# Antibody variants against the bacterial protein YbaQ

YbaQ is a putative bacterial transcriptional regulator of the helix-turn-helix type. The site considered here spanned helices bearing acidic and nonpolar side chains, their adjoining loops, and the N-terminal segment.

Target sequence: MIPENRIPSHPGKILKEEFLDELGVSQVAFAAHIKVPVQRVNEIVRGKRGITSDTAWLLAQALDTTPEFWLNLQGTYDLALNRPERRIEKLRMAS

Starting antibody Fv: VH: QVQLVQSGAEVKKPGASVKVSCKASGYNFIFYRIHWVRQAPGQGLEWMGYIGNKPRYIKYAQNFQDRVTMTRDTSISTAYMELSRLRSDDTAVYYCARSGLFGNISGLDYWGQGTTVTVSS VL: DIVMSQSPSSLSASVGDRVTITCKSSQSLFDSYYFNNSLAWYQQKPGKSPKLLIYWASTRASGVPDRFSGSGSGTDFTLTISSLQPEDFATYYCQQSRSGYTFGQGTKLEIK

Co-folded model of the target and the binder:
Amino acid sequence: MIPENRIPSHPGKILKEEFLDELGVSQVAFAAHIKVPVQRVNEIVRGKRGITSDTAWLLAQALDTTPEFWLNLQGTYDLALNRPERRIEKLRMAS
Amino acid sequence: QVQLVQSGAEVKKPGASVKVSCKASGYNFIFYRIHWVRQAPGQGLEWMGYIGNKPRYIKYAQNFQDRVTMTRDTSISTAYMELSRLRSDDTAVYYCARSGLFGNISGLDYWGQGTTVTVSS
Amino acid sequence: DIVMSQSPSSLSASVGDRVTITCKSSQSLFDSYYFNNSLAWYQQKPGKSPKLLIYWASTRASGVPDRFSGSGSGTDFTLTISSLQPEDFATYYCQQSRSGYTFGQGTKLEIK
Repeated sequence: MIPENRIPSHPGKILKEEFLDELGVSQVAFAAHIKVPVQRVNEIVRGKRGITSDTAWLLAQALDTTPEFWLNLQGTYDLALNRPERRIEKLRMAS
Repeated sequence: QVQLVQSGAEVKKPGASVKVSCKASGYNFIFYRIHWVRQAPGQGLEWMGYIGNKPRYIKYAQNFQDRVTMTRDTSISTAYMELSRLRSDDTAVYYCARSGLFGNISGLDYWGQGTTVTVSS
Repeated sequence: DIVMSQSPSSLSASVGDRVTITCKSSQSLFDSYYFNNSLAWYQQKPGKSPKLLIYWASTRASGVPDRFSGSGSGTDFTLTISSLQPEDFATYYCQQSRSGYTFGQGTKLEIK
């Protein structure tokens, strides 16, 4: 469950800080490795582009993670940013 | 097969140093951190620190910060823990273990077999 | 440092029993950077290395029987064994990784 008063890290921040920085790999070198334009990597790192399933598979292969790791981080981020202003009651079923 | 194989038992005198090795196989060594955890006889587990894939990615537990040095040699997929100025209460089994992802969220999923270090006068 | 307290310190139970071990932390283990609770559970049999059972408070590690489950959030966490087996005789540790790494003192589970 997403905490009400918390904003999760964008998955691009985790990509930069926990993977690329620790591995000592530039965004240019990483983009070349996964065969995408460097702008795509830069936009993800800066939080301007989300991680899609295609990107999650590229990251998983390159960084020895699951693709679900990246998609879950992205989904949690998106849910925290789009918390509803009103509540919807549970659907009720006739017996 | 993920494996962490540690160096053999050591007997040391107070004031000496010990260096324990941990050789990894079955996975890409650069994507994981190696932790060191010890267990004194009849006691629980005590975390000593970790080393990431680069020397600057090191964190030591405060109790050990002035006596422990952790290094790694990526060319042979081996991590090392050296504990200096040994005391009798450093007698323990010393384990290496890896964390499953960068960061602190996946737990210590594979452990070495342990290295017994005995410190006696 | 975050202090981890386990309860009980020791426990005797029979095969087939439901067993519950609790772990409390001195600070919340929810980490907004990882957006998860940084808590793991380990099993250790005498003379053996610890074995990871549960990470992220409730995620079962690969190869761990489904009778083991973890729950809780924040500061209060529980490991449950739904139907105790003879091979579950061991000492169990919780461990936080929010700030450094700290283990609980352990819970020794003995089979009656």

All structures and binding outcomes here were computed, and none was measured in an experiment. Numbering runs sequentially along each chain. Binder residues are marked VH or VL, and unmarked residues belong to the target. Each step was compared with the working design, the best variant up to that point.

## VH beside Glu18, Asp21 and Glu22

With arginine in place of VH Lys54, the binder was predicted to be superior. Lysine had rested against Glu22. Arginine kept that contact, reached Gly24 and hydrogen-bonded to the Asp21 backbone, probably helped by its longer reach and additional donors. The change entered the working design.

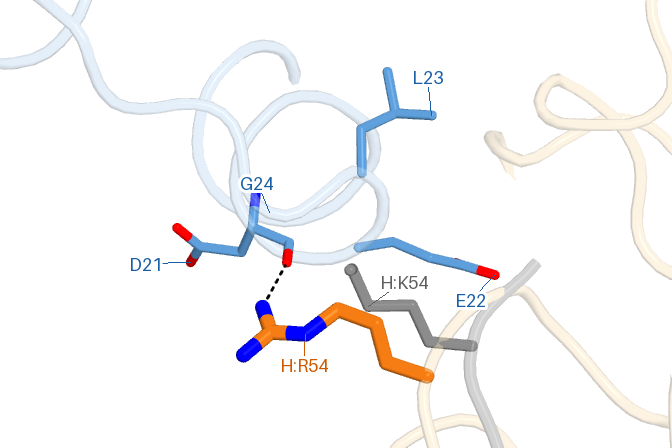
Arginine (orange) in place of VH Lys54 (gray), beside target residues Asp21 to Gly24 (blue). Here and below, any dashes link polar atoms that lie close in one sampled model; some don't hold up in repeat predictions, and the text doesn't count them.

For alanine in place of VH Arg33, the computed verdict was strongly unfavorable. Arginine had formed salt bridges with Glu18 and Glu22, which a methyl group cannot do. The variant could not be placed reliably on the target, suggesting that those bridges anchored the complex.

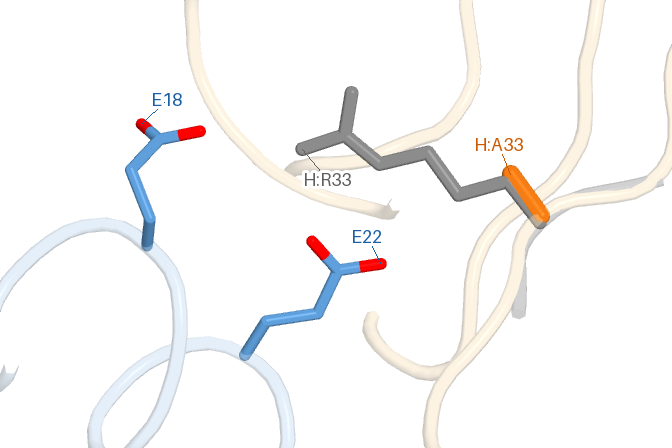
Alanine in place of VH Arg33, overlaid on the earlier pose near Glu18 and Glu22.

## VL and the N-terminal segment

Methionine in place of VL Phe35 seemed to hurt predicted binding. The ring had touched Ile2, Pro3, Arg6, Pro8 and Thr76, whereas methionine reached only Pro8 and Thr76. A broad aromatic face apparently covered this surface better than a flexible chain.

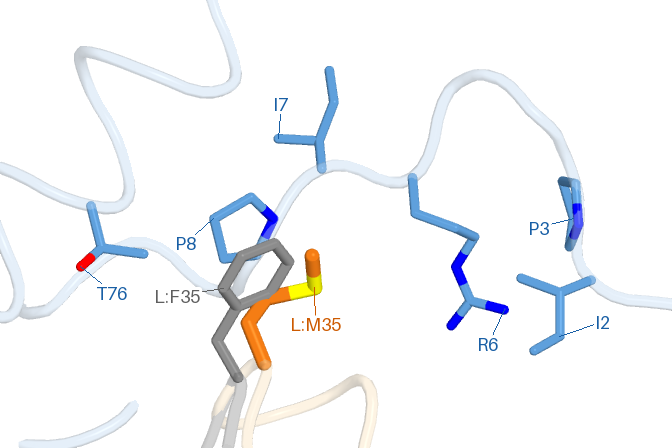
Methionine in place of VL Phe35, near Ile2, Pro3, Pro8 and Thr76.

The next step combined isoleucine in place of VH Arg33, phenylalanine in place of VL Tyr33 and leucine in place of VL Phe35, and it greatly impaired modelled binding. No dependable pose emerged. The changes removed the arginine's charge, the hydroxyl available to Glu17 and the ring against Pro8. Losing the arginine may have sufficed, given the alanine result.

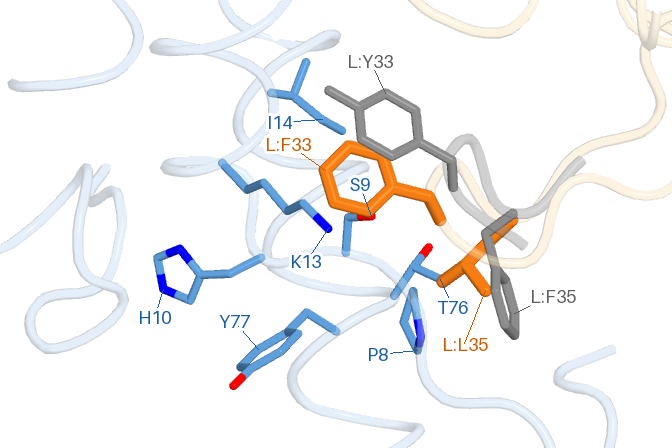
Phenylalanine in place of VL Tyr33 and leucine in place of VL Phe35, overlaid on the earlier pose near Pro8, Lys13 and Ile14.

## The helical face, from Lys13 to Phe69

The variant with isoleucine in place of both VH Phe31 and VH Tyr57 behaved as a severely compromised binder in the prediction. VH Ile31 still met Leu23, Leu63 and Asp64, while VH Ile57 kept Glu22 but lost Asp21. Contacts elsewhere with Leu23, Glu22 and Pro3 also disappeared.

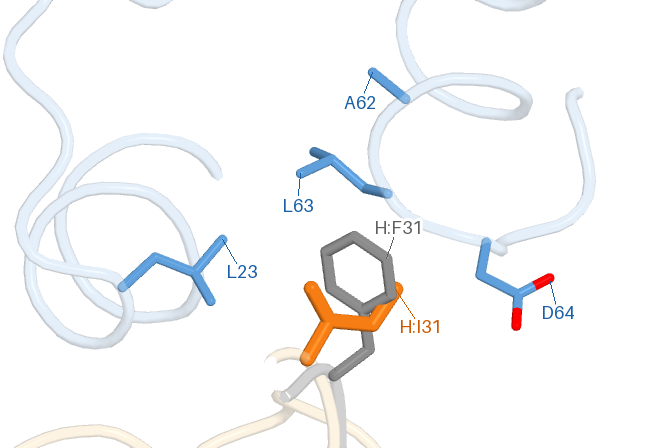
Isoleucine in place of VH Phe31, beside Leu23, Leu63 and Asp64.

A variant with isoleucine in place of VH Phe31, threonine in place of VL Phe30 and lysine in place of VL Tyr33 showed essentially unchanged predicted binding and was not kept. Threonine lost Pro3, while lysine exchanged tyrosine's packing for salt bridges with Glu17 and Glu18. VH Ile31 again preserved its contacts, hinting that the previous loss owed more to replacing VH Tyr57, although compensation here was possible.

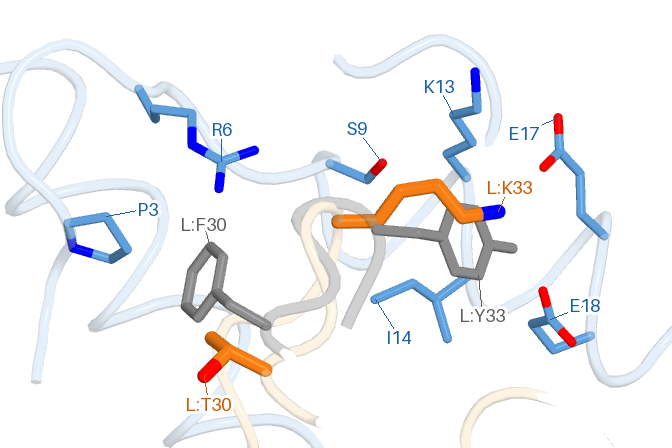
Lysine in place of VL Tyr33 and threonine in place of VL Phe30, with Pro3, Glu17 and Glu18.

With alanine in place of VH Gly52 and leucine in place of both VH Phe102 and VL Phe35, the binder was predicted to be far inferior. Glycine had grazed Glu22, VH Phe102 had lain against Ile14, Phe19 and Phe69, and VL Phe35 had covered the N-terminal segment. Without a trustworthy pose, the cause remained unresolved.

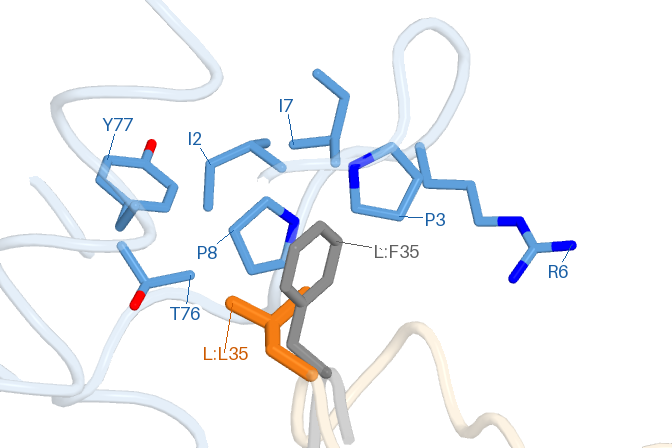
Leucine in place of VL Phe35, overlaid on the earlier pose near Pro3, Pro8 and Thr76.

For asparagine in place of VH Leu101, glutamate in place of VH Asn104 and arginine in place of VL Tyr33, the computed verdict was favorable. VH Asn104 had lacked a stable partner, but glutamate hydrogen-bonded to Thr66 and lay against Phe69. Arginine traded tyrosine's contacts for a salt bridge with Glu18, while VH Asn101 lost Phe19 and Leu23. The new polar interactions plausibly outweighed the lost packing, and all three changes were carried forward.

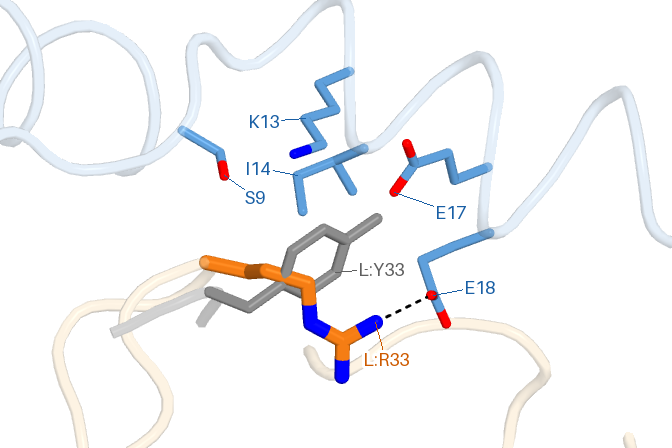
Arginine in place of VL Tyr33, near Lys13, Glu17 and Glu18.

## CDR-H2 at the edge of the site

Asparagine in place of VH Tyr57, with leucine in place of VL Tyr34, appeared to weaken modelled binding. Asparagine gained hydrogen bonds to Glu22 but lost Asp21. VL Tyr34 had packed against Ile14, Phe69 and Leu73, whereas leucine only brushed Ile14 and Leu73. The added bonds apparently could not replace two rings.

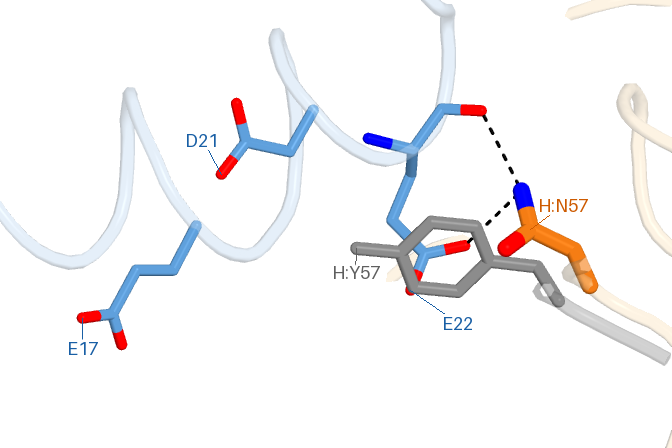
Asparagine in place of VH Tyr57, beside Asp21 and Glu22.

Another step joined arginine in place of VH Tyr57, glutamine in place of VH Phe102 and phenylalanine in place of VL Ser32, and it impaired predicted binding. Arginine kept tyrosine's partners and added a salt bridge with Glu22. Glutamine made only marginal contact, as the ring had by then, and VL Phe32 gained packing against Pro3 and Arg6. These contacts did not explain the decline.

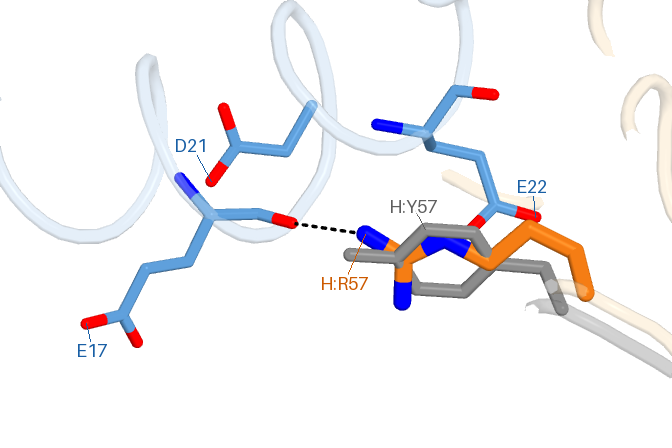
Arginine in place of VH Tyr57, near Glu17, Asp21 and Glu22.

The variant with arginine in place of VH Tyr32, histidine in place of VH Tyr57 and asparagine in place of VL Arg33 was modelled as a compromised binder. A hydrogen bond to Asp64 became a salt bridge, but histidine lost Asp21. Asparagine bonded to Ser9 and Lys13 while giving up the Glu18 bridge, possibly a poor exchange beside an acidic helix.

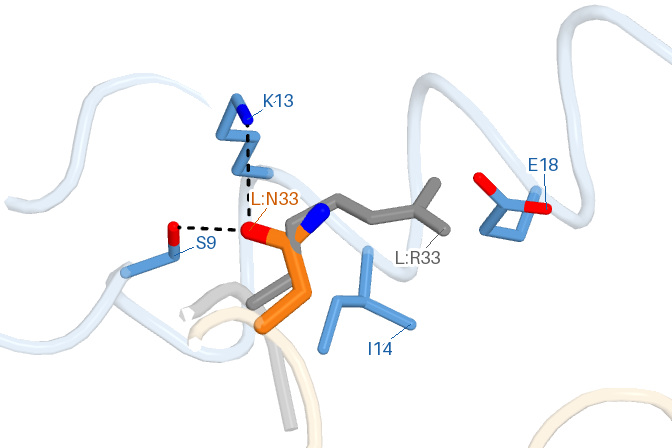
Asparagine in place of VL Arg33, near Ser9, Lys13 and Glu18.

## CDR-H3 and its flanking loops

The variant with leucine in place of VH Asn101 and glycine in place of VH Phe102 showed better predicted binding. Leucine recovered Phe19 and Leu23, natural partners for a nonpolar side chain, and glycine replaced a ring that scarcely touched the target. Elsewhere, VL Ser32 gained a backbone hydrogen bond with Ser9, though VH Tyr32 lost its bond to Asp64. Both changes joined the working design, their separate effects unknown.

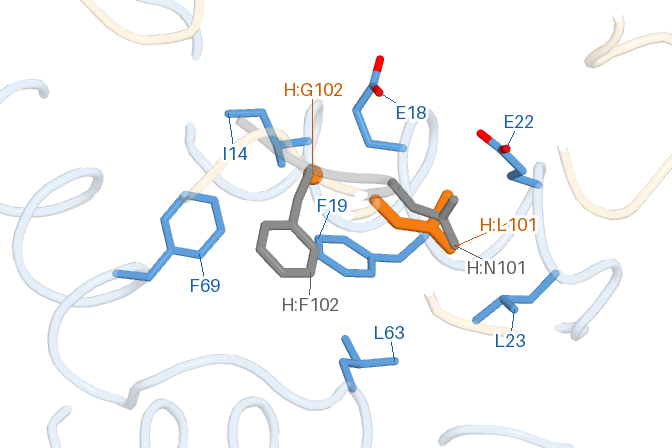
Leucine in place of VH Asn101 and glycine in place of VH Phe102, near Phe19, Leu23 and Phe69.

With tyrosine in place of VH Leu101, lysine in place of VL Phe30 and histidine in place of VL Arg33, the binder was expected to be much inferior. Tyrosine retained leucine's partners, but lysine lost Arg6. Histidine, usually uncharged, bonded to Ser9 without bridging to Glu17 and Glu18, so the lost contacts pointed toward VL.

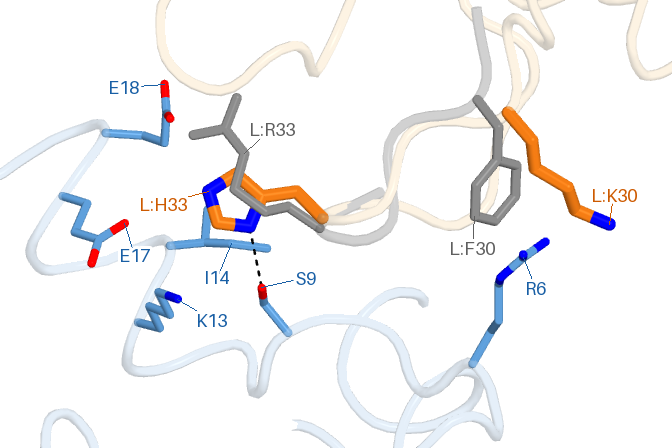
Histidine in place of VL Arg33 and lysine in place of VL Phe30, with Arg6, Ser9, Glu17 and Glu18.

For arginine in place of VH Gly102, the computed verdict was unfavorable. Where glycine had made only glancing contacts, arginine leaned on Glu18, and VH Arg33 lost its salt bridge to that residue. The new side chain may have disturbed an existing charge pair without supplying its own.

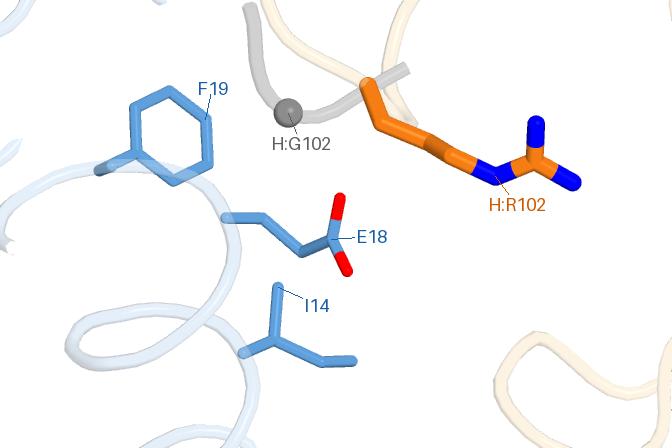
Arginine in place of VH Gly102, beside Ile14, Glu18 and Phe19.

Tyrosine in place of VH Phe31, with leucine in place of VH Glu104, seemed to hurt predicted binding badly. Tyrosine kept the ring's contacts and added a hydrogen bond to the Ala62 backbone. Leucine retained Phe69 but lost the bonds to Thr66, and the bridge between VH Arg33 and Glu18 also vanished. Those polar losses were the likelier cause.

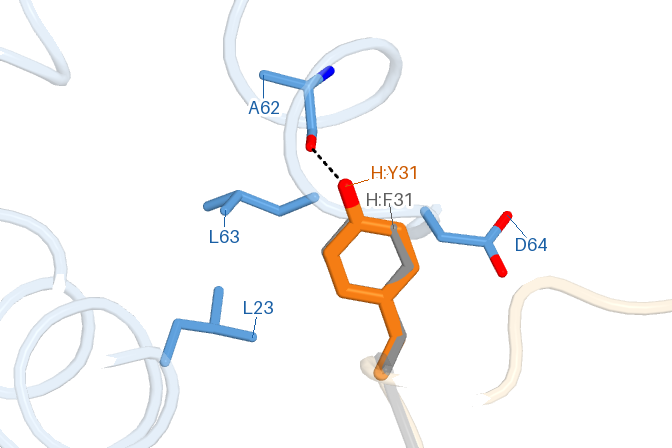
Tyrosine in place of VH Phe31, near Leu23, Ala62 and Asp64.

Pairing histidine in place of VH Leu101 with valine in place of VH Gly103 impaired modelled binding. Histidine hydrogen-bonded to Glu22 but lost Phe19, and valine lacked even glycine's faint contact with Phe69. Reduced nonpolar packing or a stiffer loop could have been responsible.

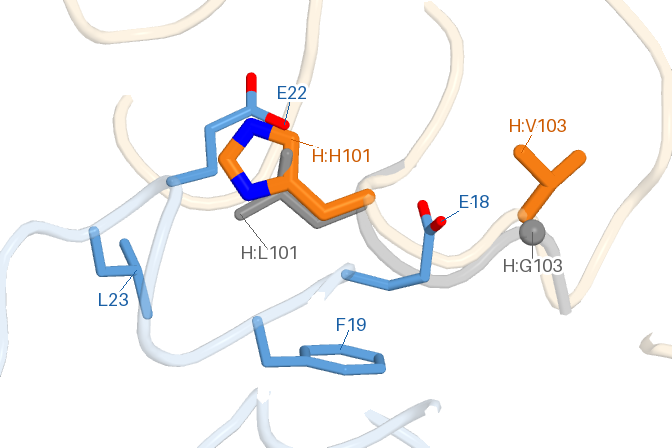
Histidine in place of VH Leu101 and valine in place of VH Gly103, with Phe19, Glu22 and Leu23.

The variant with tyrosine in place of VL Phe30 was predicted to bind about as well as the working design. Either ring rested on Arg6, and the hydroxyl found no target partner. VL Ser32 and VL Phe35 lost some contacts without evident cost. The change was not kept.

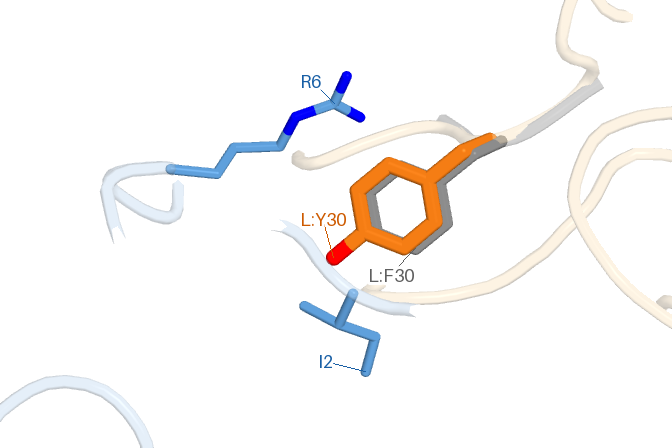
Tyrosine in place of VL Phe30, near Ile2 and Arg6.

## The whole interface

The best design carried arginine in place of VH Lys54, glycine in place of VH Phe102, glutamate in place of VH Asn104 and arginine in place of VL Tyr33, with VH Leu101 restored. It was predicted to bind far better than the start, through a confidently modelled interface.

Final design: VH: QVQLVQSGAEVKKPGASVKVSCKASGYNFIFYRIHWVRQAPGQGLEWMGYIGNRPRYIKYAQNFQDRVTMTRDTSISTAYMELSRLRSDDTAVYYCARSGLGGEISGLDYWGQGTTVTVSS VL: DIVMSQSPSSLSASVGDRVTITCKSSQSLFDSRYFNNSLAWYQQKPGKSPKLLIYWASTRASGVPDRFSGSGSGTDFTLTISSLQPEDFATYYCQQSRSGYTFGQGTKLEIK

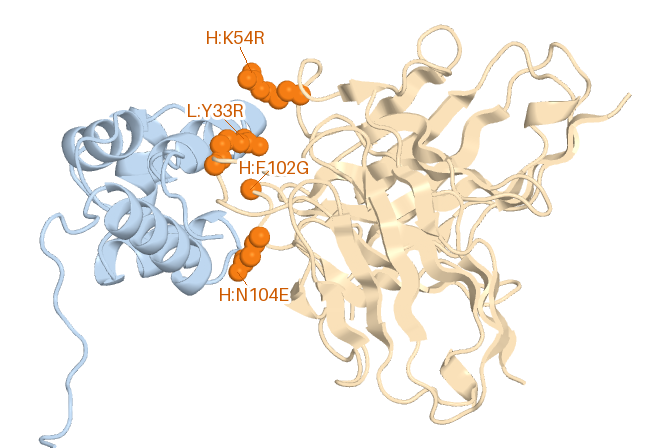
The final complex, with YbaQ pale blue, the binder pale orange and side chains differing from the start as orange spheres.

The predictions favored well-placed positive charge along the acidic helix: VH Arg33 at Glu18 and Glu22, VH Arg54 at the Asp21 backbone, and VL Arg33 at Glu17 and Glu18. They also favored aromatic VL Phe35 over the N-terminal segment. Of these, only VL Arg33 was never tested alone.

Combined changes suggested preferences for nonpolar VH Leu101 against Phe19 and Leu23, a hydrogen-bond acceptor such as VH Glu104 at Thr66, and the rings of VH Tyr57 and VL Tyr34. VH Phe31 covered Leu23 and Leu63, as isoleucine also could. The predictions argued against removing the anchoring salt bridges, trading broad packing for isolated hydrogen bonds, and crowding Glu18 with arginine in place of VH Gly102.